# Mutating a minibinder against a sigma-70 region 2 protein

Our target was an RNA polymerase sigma-70 region 2 domain-containing protein from Sphingomonadaceae.

Target sequence: MPAQSAQSALPPLPHLPQRLEVTARRFAAMPREDAESAIDLQVAVAIREWRVSDATFWQRVKFRSRMIRTATSHRSSTARKE

Starting minibinder: DPKYIFYAIIFLQNLGHLAVLIKKGGKVPSFLLSIIKEIIKAVKEEGDPSKVGKKVVEKFQKLSDEQLKEVMKVLDEAEEEYAKLMAEEASQ

Predicted structure:
């Protein structure tokens, strides 16, 4: 594997890294509470089935969806506070 | 029990973000600060990732379910703060 950290500099592989990004974008389009509750359930199910790699995938989906959602909100200048 | 392996993986993958949260004055329970400090020391002294991972698993196995929930809560907060910092830097 040539590089594991350069996702923005290298084209994502159509299988594993693209699967993470596509999945994260779909969850980022949902209401946050619903998205993260569904992801947390998938993590719990994967742990119960002794599929630790799947559990870490779902946890990464959660974190990546948060990054996408936060970046989108920040750019659109919808960060109206107070 | 596979949940402790999961907790150890997530903790180690996000150790840098936890360190940033602590340096910025974020709230971290004292029992978790103790674990973070011991694991950072072990990473520097041992160098073998599998031995460090086993040590983390052993530490987490001694925690109550409430403490484990608190660990995941702090990890979640550290990731959220990191996401805000990265978004803010990208906009500048």
């Amino acid at each position: 594997m040539p590089a594991q950290s350069a996702q923005s500099a290298l084209p994502p592989l159509p299988h594993l890294p693209q699967r993470l990004e596509v999945t994260a974008r779909r969850f980022a389009a949902m209401p946050r509470e619903d998205a993260e509750s569904a992801i947390d359930l998938q993590v719990a199910v994967a742990i119960r089935e002794w599929r630790v790699s799947d559990a870490t995938f779902w946890q990464r989906v959660k974190f990546r969806s948060r990054m996408i959602r936060t970046a989108t909100s920040h750019r659109s200048s919808t960060a109206r506070k107070e | 029990d596979p949940k402790y392996i999961f907790y150890a993986i997530i903790f180690l993958q996000n150790l840098g973000h936890l360190a940033v949260l602590i340096k910025k004055g974020g709230k971290v329970p004292s029992f978790l600060l103790s674990i973070i400090k011991e694991i950072i020391k072990a990473v520097k002294e041992e160098g073998d990732p599998s031995k460090v991972g086993k040590k983390v698993v052993e530490k987490f196995q001694k925690l109550s379910d409430e403490q484990l929930k608190e660990v995941m809560k702090v990890l979640d907060e550290a990731e959220e703060e990191y996401a805000k910092l990265m978004a803010e830097e990208a906009s500048q």

Every structure and binding outcome here was a computed prediction about the interface, and none was tested by experiment.

## Round 1: K3E

We began with K3E, and its predicted effect was negative. The mutation reversed a charge in the binder's first helix, but neither version could be placed reliably on the target, so no contacts explained the result. The starting design remained our template, the design on which the next mutation was made.

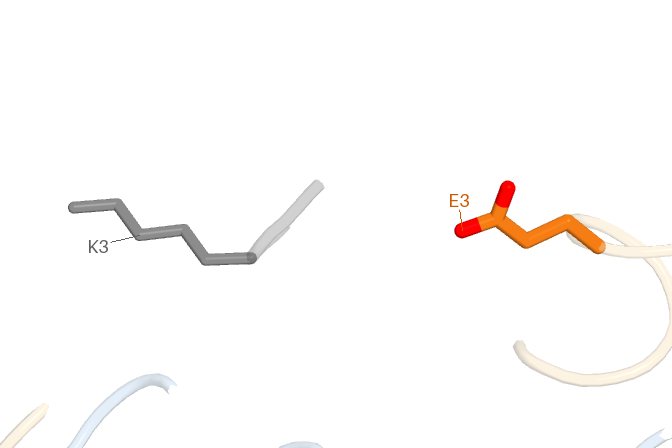
K3E, with the old binder laid onto the new pose, the old side chain gray and the new one orange; target residues, otherwise blue, were too distant to draw. In every panel, a dashed line is a polar contact in that particular model; a bond that most other predictions lack is treated as absent in the text.

## Round 2: E79Q

E79Q, in the binder's fourth helix, was predicted to stabilize the complex. With an amide replacing the acid, a defined binding mode appeared. Gln79 lay against the target's Phe63 and formed hydrogen bonds with that residue's backbone and with Arg66. The two side chains are similar in size, so losing the charge probably mattered. This became the template.

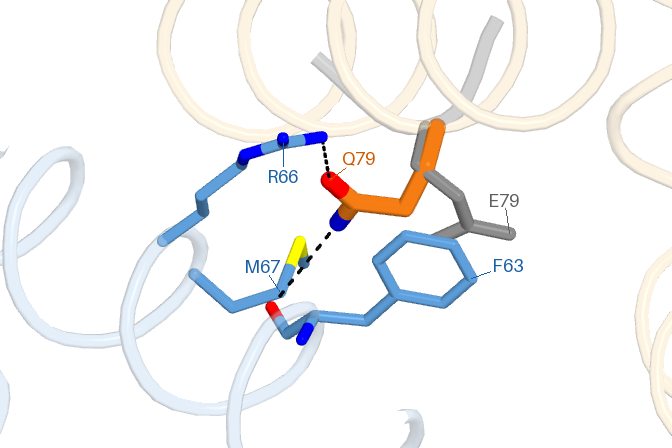
E79Q beside the target's Phe63, Arg66 and Met67.

## Round 3: Q13F, E80D and E88H

With Q13F, E80D and E88H together, predicted binding was greatly reduced. In the template, Glu80 formed salt bridges with the target's Arg32 and Arg66, while Gln13 and Glu88 only grazed the target's Arg60 and His74, respectively. The variant had no dependable placement, and no single mutation could be blamed. The template stood.

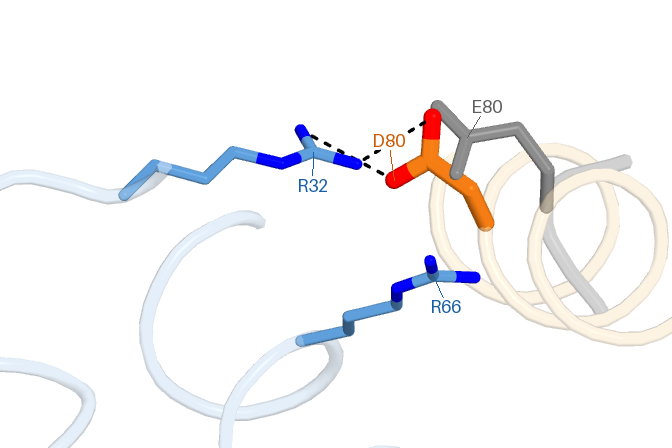
E80D with the target's Arg32 and Arg66.

## Round 4: D48E, M72D and Q79E

Next came D48E, M72D and Q79E, and the modelled interaction got much weaker. The binder's Asp48, in a loop, had made no lasting contact, and Met72 had only brushed the target's Gln59. Q79E undid our earlier gain, making it a natural suspect for the loss of a defined pose, though it was not tested alone here. We kept none of them.

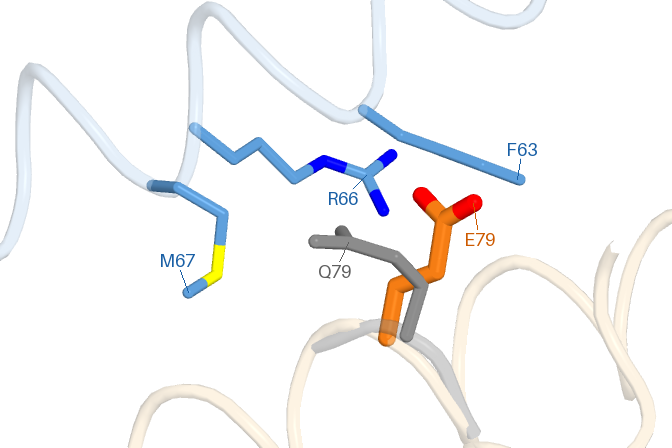
Q79E laid onto the earlier pose, near the target's Phe63, Arg66 and Met67.

## Round 5: D1W, Q79W and M86E

D1W, Q79W and M86E were predicted to destabilize the complex severely, and were dropped. The binder's Asp1 had just reached the target's Trp50, while Gln79 and Met86 had rested on the target's Phe63 and Met67. No credible arrangement survived. Either a bulky ring at 79 or a charge facing nonpolar Met67 could have contributed.

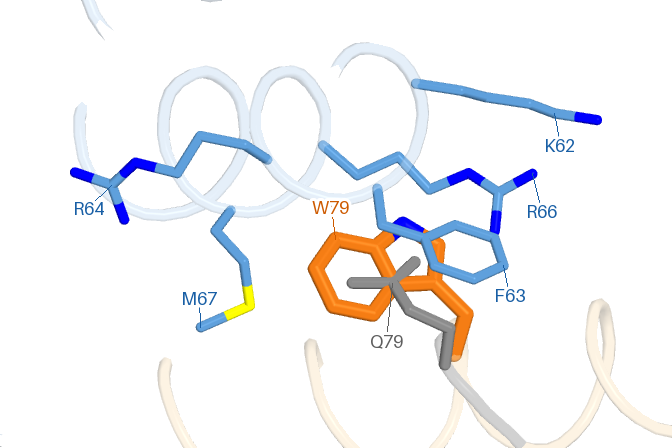
Q79W laid onto the earlier pose, among the target's Lys62, Phe63, Arg64, Arg66 and Met67.

## Round 6: I9F and Q13F

I9F and Q13F, both in the first helix, were predicted to improve binding greatly. Where Ile9 had leaned on the target's Thr56, Phe9 reached Val43, Ile47, Ala55 and Gln59. Position 13 went from skimming the target's Arg60 to lying against both Gln59 and Arg60.

The binder also shifted. Its Ile5 picked up the target's Ile47 and Trp50, its Phe6 moved from Ala55 and Thr56 to Ala44, and its Pro2 left Trp50. The larger rings plausibly buried more nonpolar surface, although the credit belonged to the pair. Both entered the template.

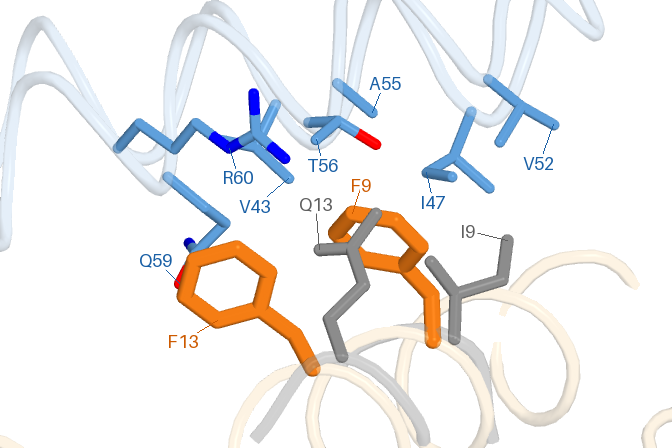
I9F and Q13F, with the old binder laid onto the new pose, among target residues including Val43, Ile47, Gln59 and Arg60.

## Round 7: Q79D, Y82W and A83F

The predicted effect of Q79D, Y82W and A83F was strongly negative. All the original residues had touched the target's Phe63, with Gln79 also hydrogen bonding to Gln59 and Arg66, and Ala83 tucked against Arg66 and Met67. The variant found no reliable pose, perhaps through crowding, perhaps because an acid had returned to 79. We kept the template.

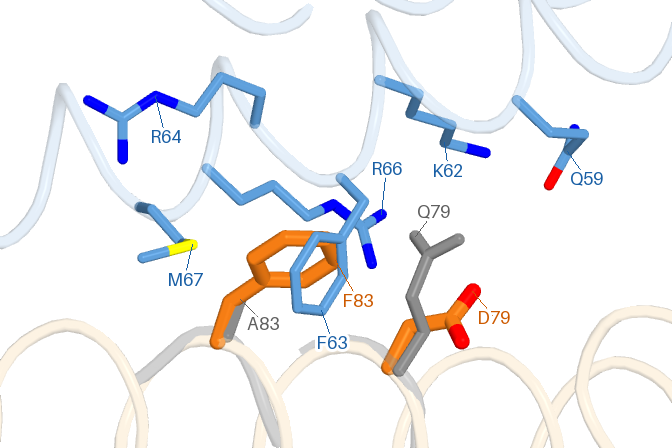
A83F and Q79D laid onto the earlier pose, near target residues including Gln59, Phe63, Arg66 and Met67.

## Round 8: E88H

E88H on its own made the modelled interaction much weaker and was set aside. Glu88, late in the binder's fourth helix, had only a glancing contact with the target's His74, yet with histidine there the whole placement became uncertain. So slight a contact did not explain so large a loss.

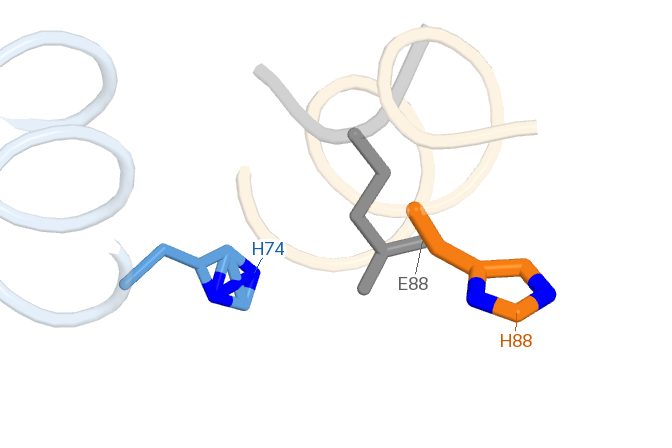
E88H beside the target's His74.

## Round 9: Y82L, M86S and E88Q

Y82L, M86S and E88Q were predicted to impair binding sharply. Leu82 still met the target's Phe63, and Ser86 still met Met67. Gln88 lost the faint touch on His74, while the binder's Ala87 gained the target's Ala71. Smaller side chains may have covered the Phe63 and Met67 patch less well, but the effects could not be separated. The template stayed.

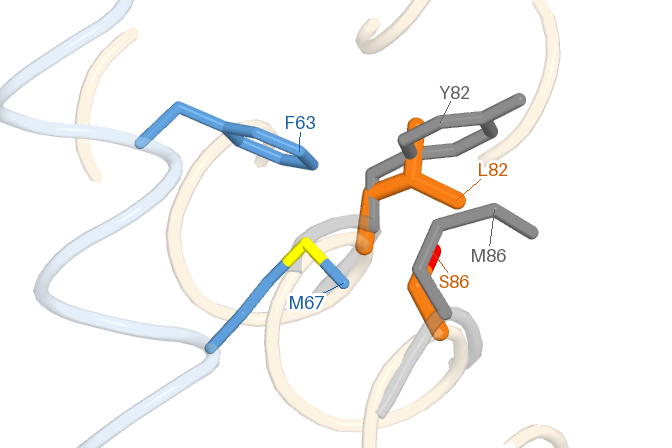
M86S and Y82L facing the target's Phe63 and Met67.

## Round 10: F6Y

After F6Y, predicted binding was greatly reduced. The binder's Phe6 had sat on the target's Val43 and Ala44, and adding a hydroxyl left no trustworthy pose. The contacts offered no clear reason, and we continued from the same template.

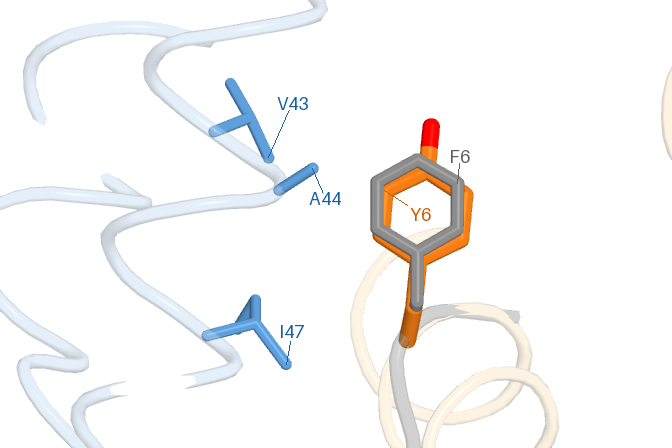
F6Y laid onto the earlier pose, beside the target's Val43, Ala44 and Ile47.

## Round 11: F6Y, E80D and E88H

Combining F6Y, E80D and E88H had a positive predicted effect and gave us a new template. Tyr6 kept the target's Val43 and Ala44 and added Ile47. Glu80 had been pairing with the target's Arg32, and the shorter Asp80 bridged to Arg66 as well. His88, like the glutamate before it, merely grazed His74.

Let us pause here, because F6Y and E88H had each been strongly unfavorable alone on the very same template. It was tempting to credit Asp80, but that mutation was not isolated. What we could say was that the predicted effects did not simply add up.

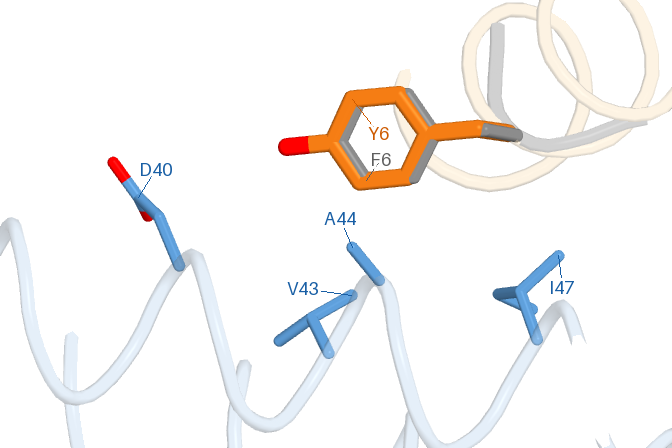
F6Y with the target's Asp40, Val43, Ala44 and Ile47.

## Round 12: M72K

With M72K, the modelled interaction got stronger. Met72, in the fourth helix, had no steady partner by now, whereas Lys72 formed a salt bridge with the target's Asp40, despite sitting near the target's positive Lys62. The binder's Asp76 did the converse, pairing with Lys62 while approaching Asp40, and it moved away from the target's Glu36.

These complementary charges apparently outweighed both the repulsions and some lost packing, as the binder's Tyr6 left Ile47 and its Ile10 left Gln59. We carried Lys72 forward.

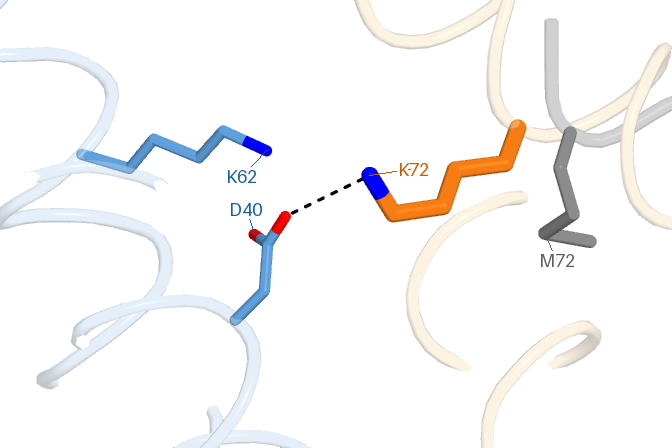
M72K near the target's Asp40 and Lys62.

## Round 13: H17F

H17F left predicted binding essentially unchanged. Either ring at this first-helix position lay against the target's Phe63, suggesting that histidine already supplied the useful packing. His17 stayed in the template.

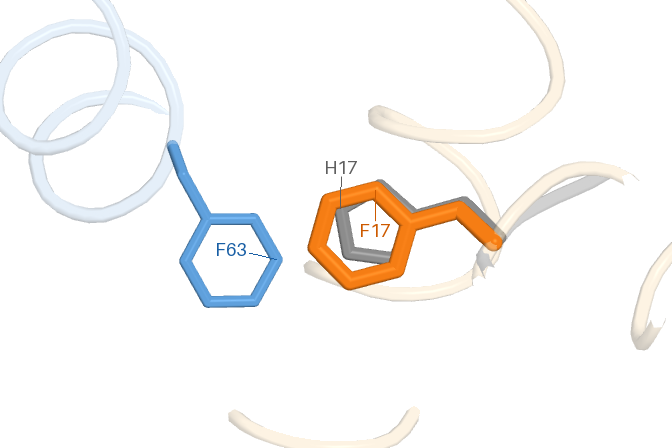
H17F beside the target's Phe63.

## Round 14: I5V

For I5V, the predicted effect was about neutral. The binder's Ile5 had spanned the target's Ile47 and Trp50, while the shorter valine reached only Ile47. The Trp50 contact therefore seemed to contribute little. We retained Ile5.

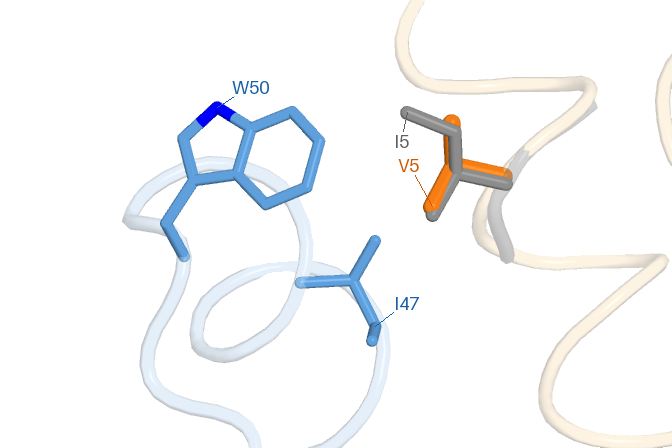
I5V with the target's Ile47 and Trp50.

## Round 15: Y6F

The reversal Y6F was predicted to impair binding. Both rings rested on the target's Val43 and Ala44, so the contacts did not account for the difference. Notice that the preference ran opposite to round 10: the value of the hydroxyl evidently depended on the rest of the binder. Tyr6 remained.

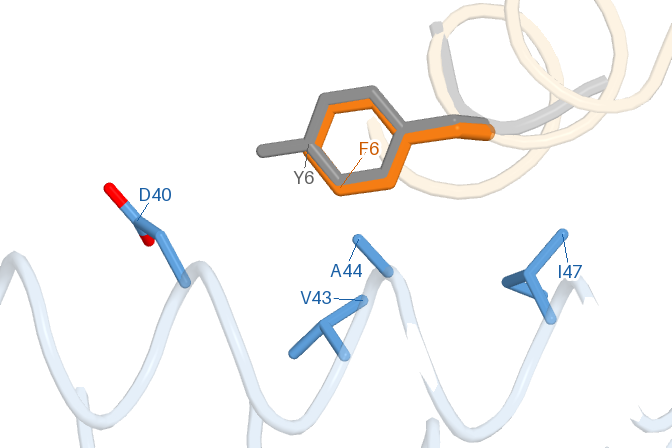
Y6F among the target's Asp40, Val43, Ala44 and Ile47.

## Round 16: Y6E

Y6E was predicted to destabilize the complex greatly. Glu6 held on to the target's Ala44 but lost Val43. Farther off, the binder's Lys72 lost its salt bridge to Asp40, and its Asp76 again neared the target's Glu36. An acid was probably a poor substitute for a ring on this nonpolar patch, and it was not adopted.

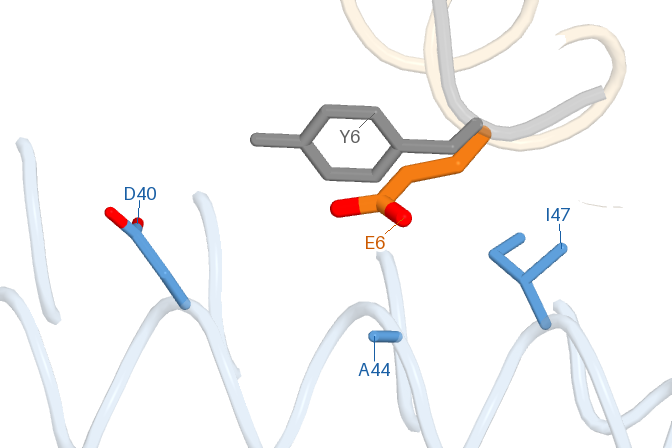
Y6E, with the old binder laid onto the new pose, near the target's Asp40, Ala44 and Ile47.

## Round 17: Y6M and Q79F

Together, Y6M and Q79F made the modelled interaction far weaker. The binder shifted, leaving Met6 only brushing the target's Val52. Position 79 abandoned the target's Gln59, Phe63 and Arg66 for Ala44, Val45 and Arg48, and the bridge from Lys72 to Asp40 broke. Either mutation might have driven the move, and neither was kept.

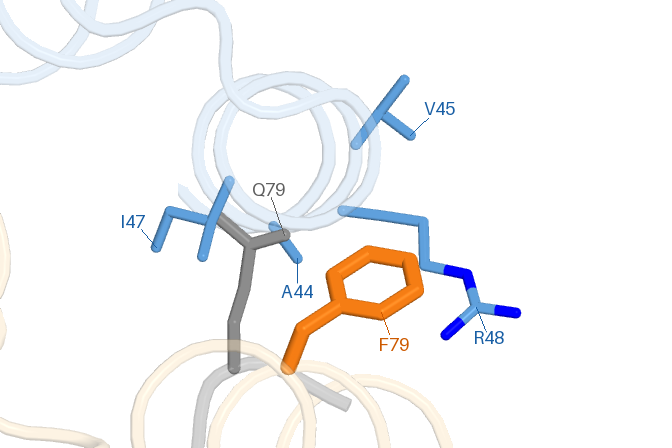
Q79F, with the old binder laid onto the new pose, beside the target's Ala44, Val45, Ile47 and Arg48.

## Round 18: E77K and A90L

Predicted binding was about the same after E77K and A90L. Binder position 77 had no stable target contact with either charge, and position 90 traded a light touch on the target's Leu10 for one on Met67. Both appeared peripheral, and the template stood.

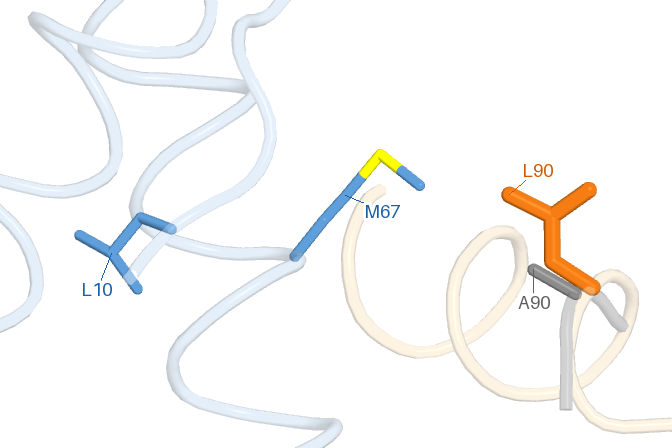
A90L with the target's Leu10 and Met67.

## Round 19: Q79A

Q79A left the modelled interaction much as it was. Ala79 gave up the hydrogen bonds to the target's Gln59 and Arg66 and hardly reached Phe63 or Arg66. Those bonds thus seemed dispensable in this template, suggesting that round 2 owed more to removing glutamate than to adding glutamine. We kept Gln79.

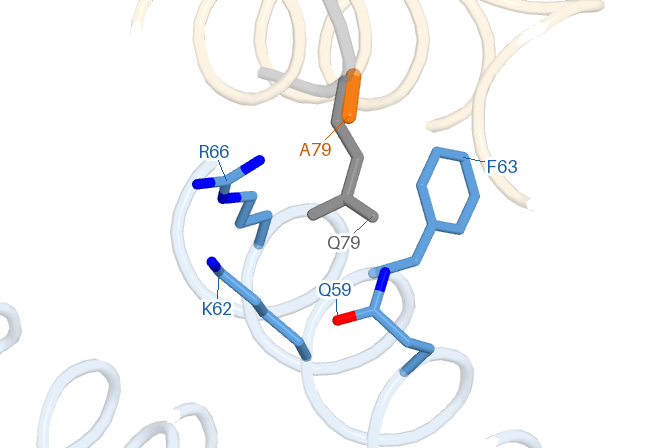
Q79A among the target's Gln59, Lys62, Phe63 and Arg66.

## What the predictions favored

The best design was the template from round 12, carrying F6Y, I9F, Q13F, M72K, E79Q, E80D and E88H. Its interface was confidently modelled, and its predicted binding was greatly improved over the start.

Final sequence: DPKYIYYAFIFLFNLGHLAVLIKKGGKVPSFLLSIIKEIIKAVKEEGDPSKVGKKVVEKFQKLSDEQLKEVKKVLDEAQDEYAKLMAHEASQ

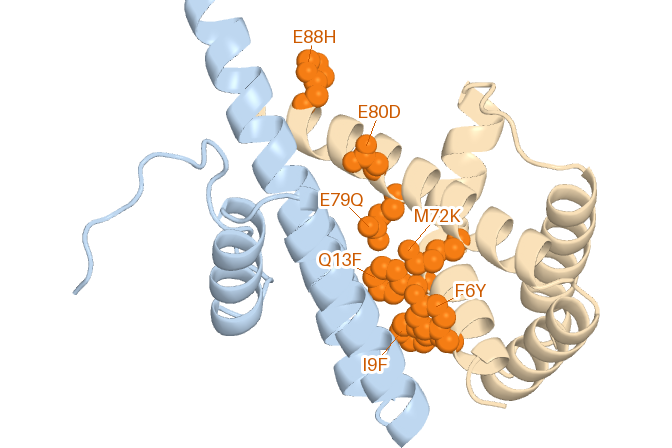
The whole final complex, with the target pale blue, the binder pale orange and the side chains that differed from the start as orange spheres.

So what did this target want? On the binder's first helix, the predictions favored aromatic side chains: Tyr6 on the target's Val43 and Ala44, Phe9 among Val43, Ile47 and Ala55, and Phe13 along Gln59 and Arg60. Position 5 accepted isoleucine or valine, and position 17 histidine or phenylalanine.

On the fourth helix, the favored design covered the target's Phe63 and Met67 with large Tyr82 and Met86 and small Ala83 and Ala87. It also matched charges, pairing the binder's Lys72 with Asp40, its Asp76 with Lys62 and Arg66, and its Asp80 with Arg32. Position 79 did best with a neutral, modestly sized residue, glutamine or alanine.

The predictions argued against an acid at 6 or 79. Less certainly, since these mutations came in groups, they disfavored bulky rings at 79 or 83 and smaller residues at 82 and 86. Tyr6 and His88 entered only in combination with Asp80, so the predictions favored keeping that set together over transferring its members one at a time.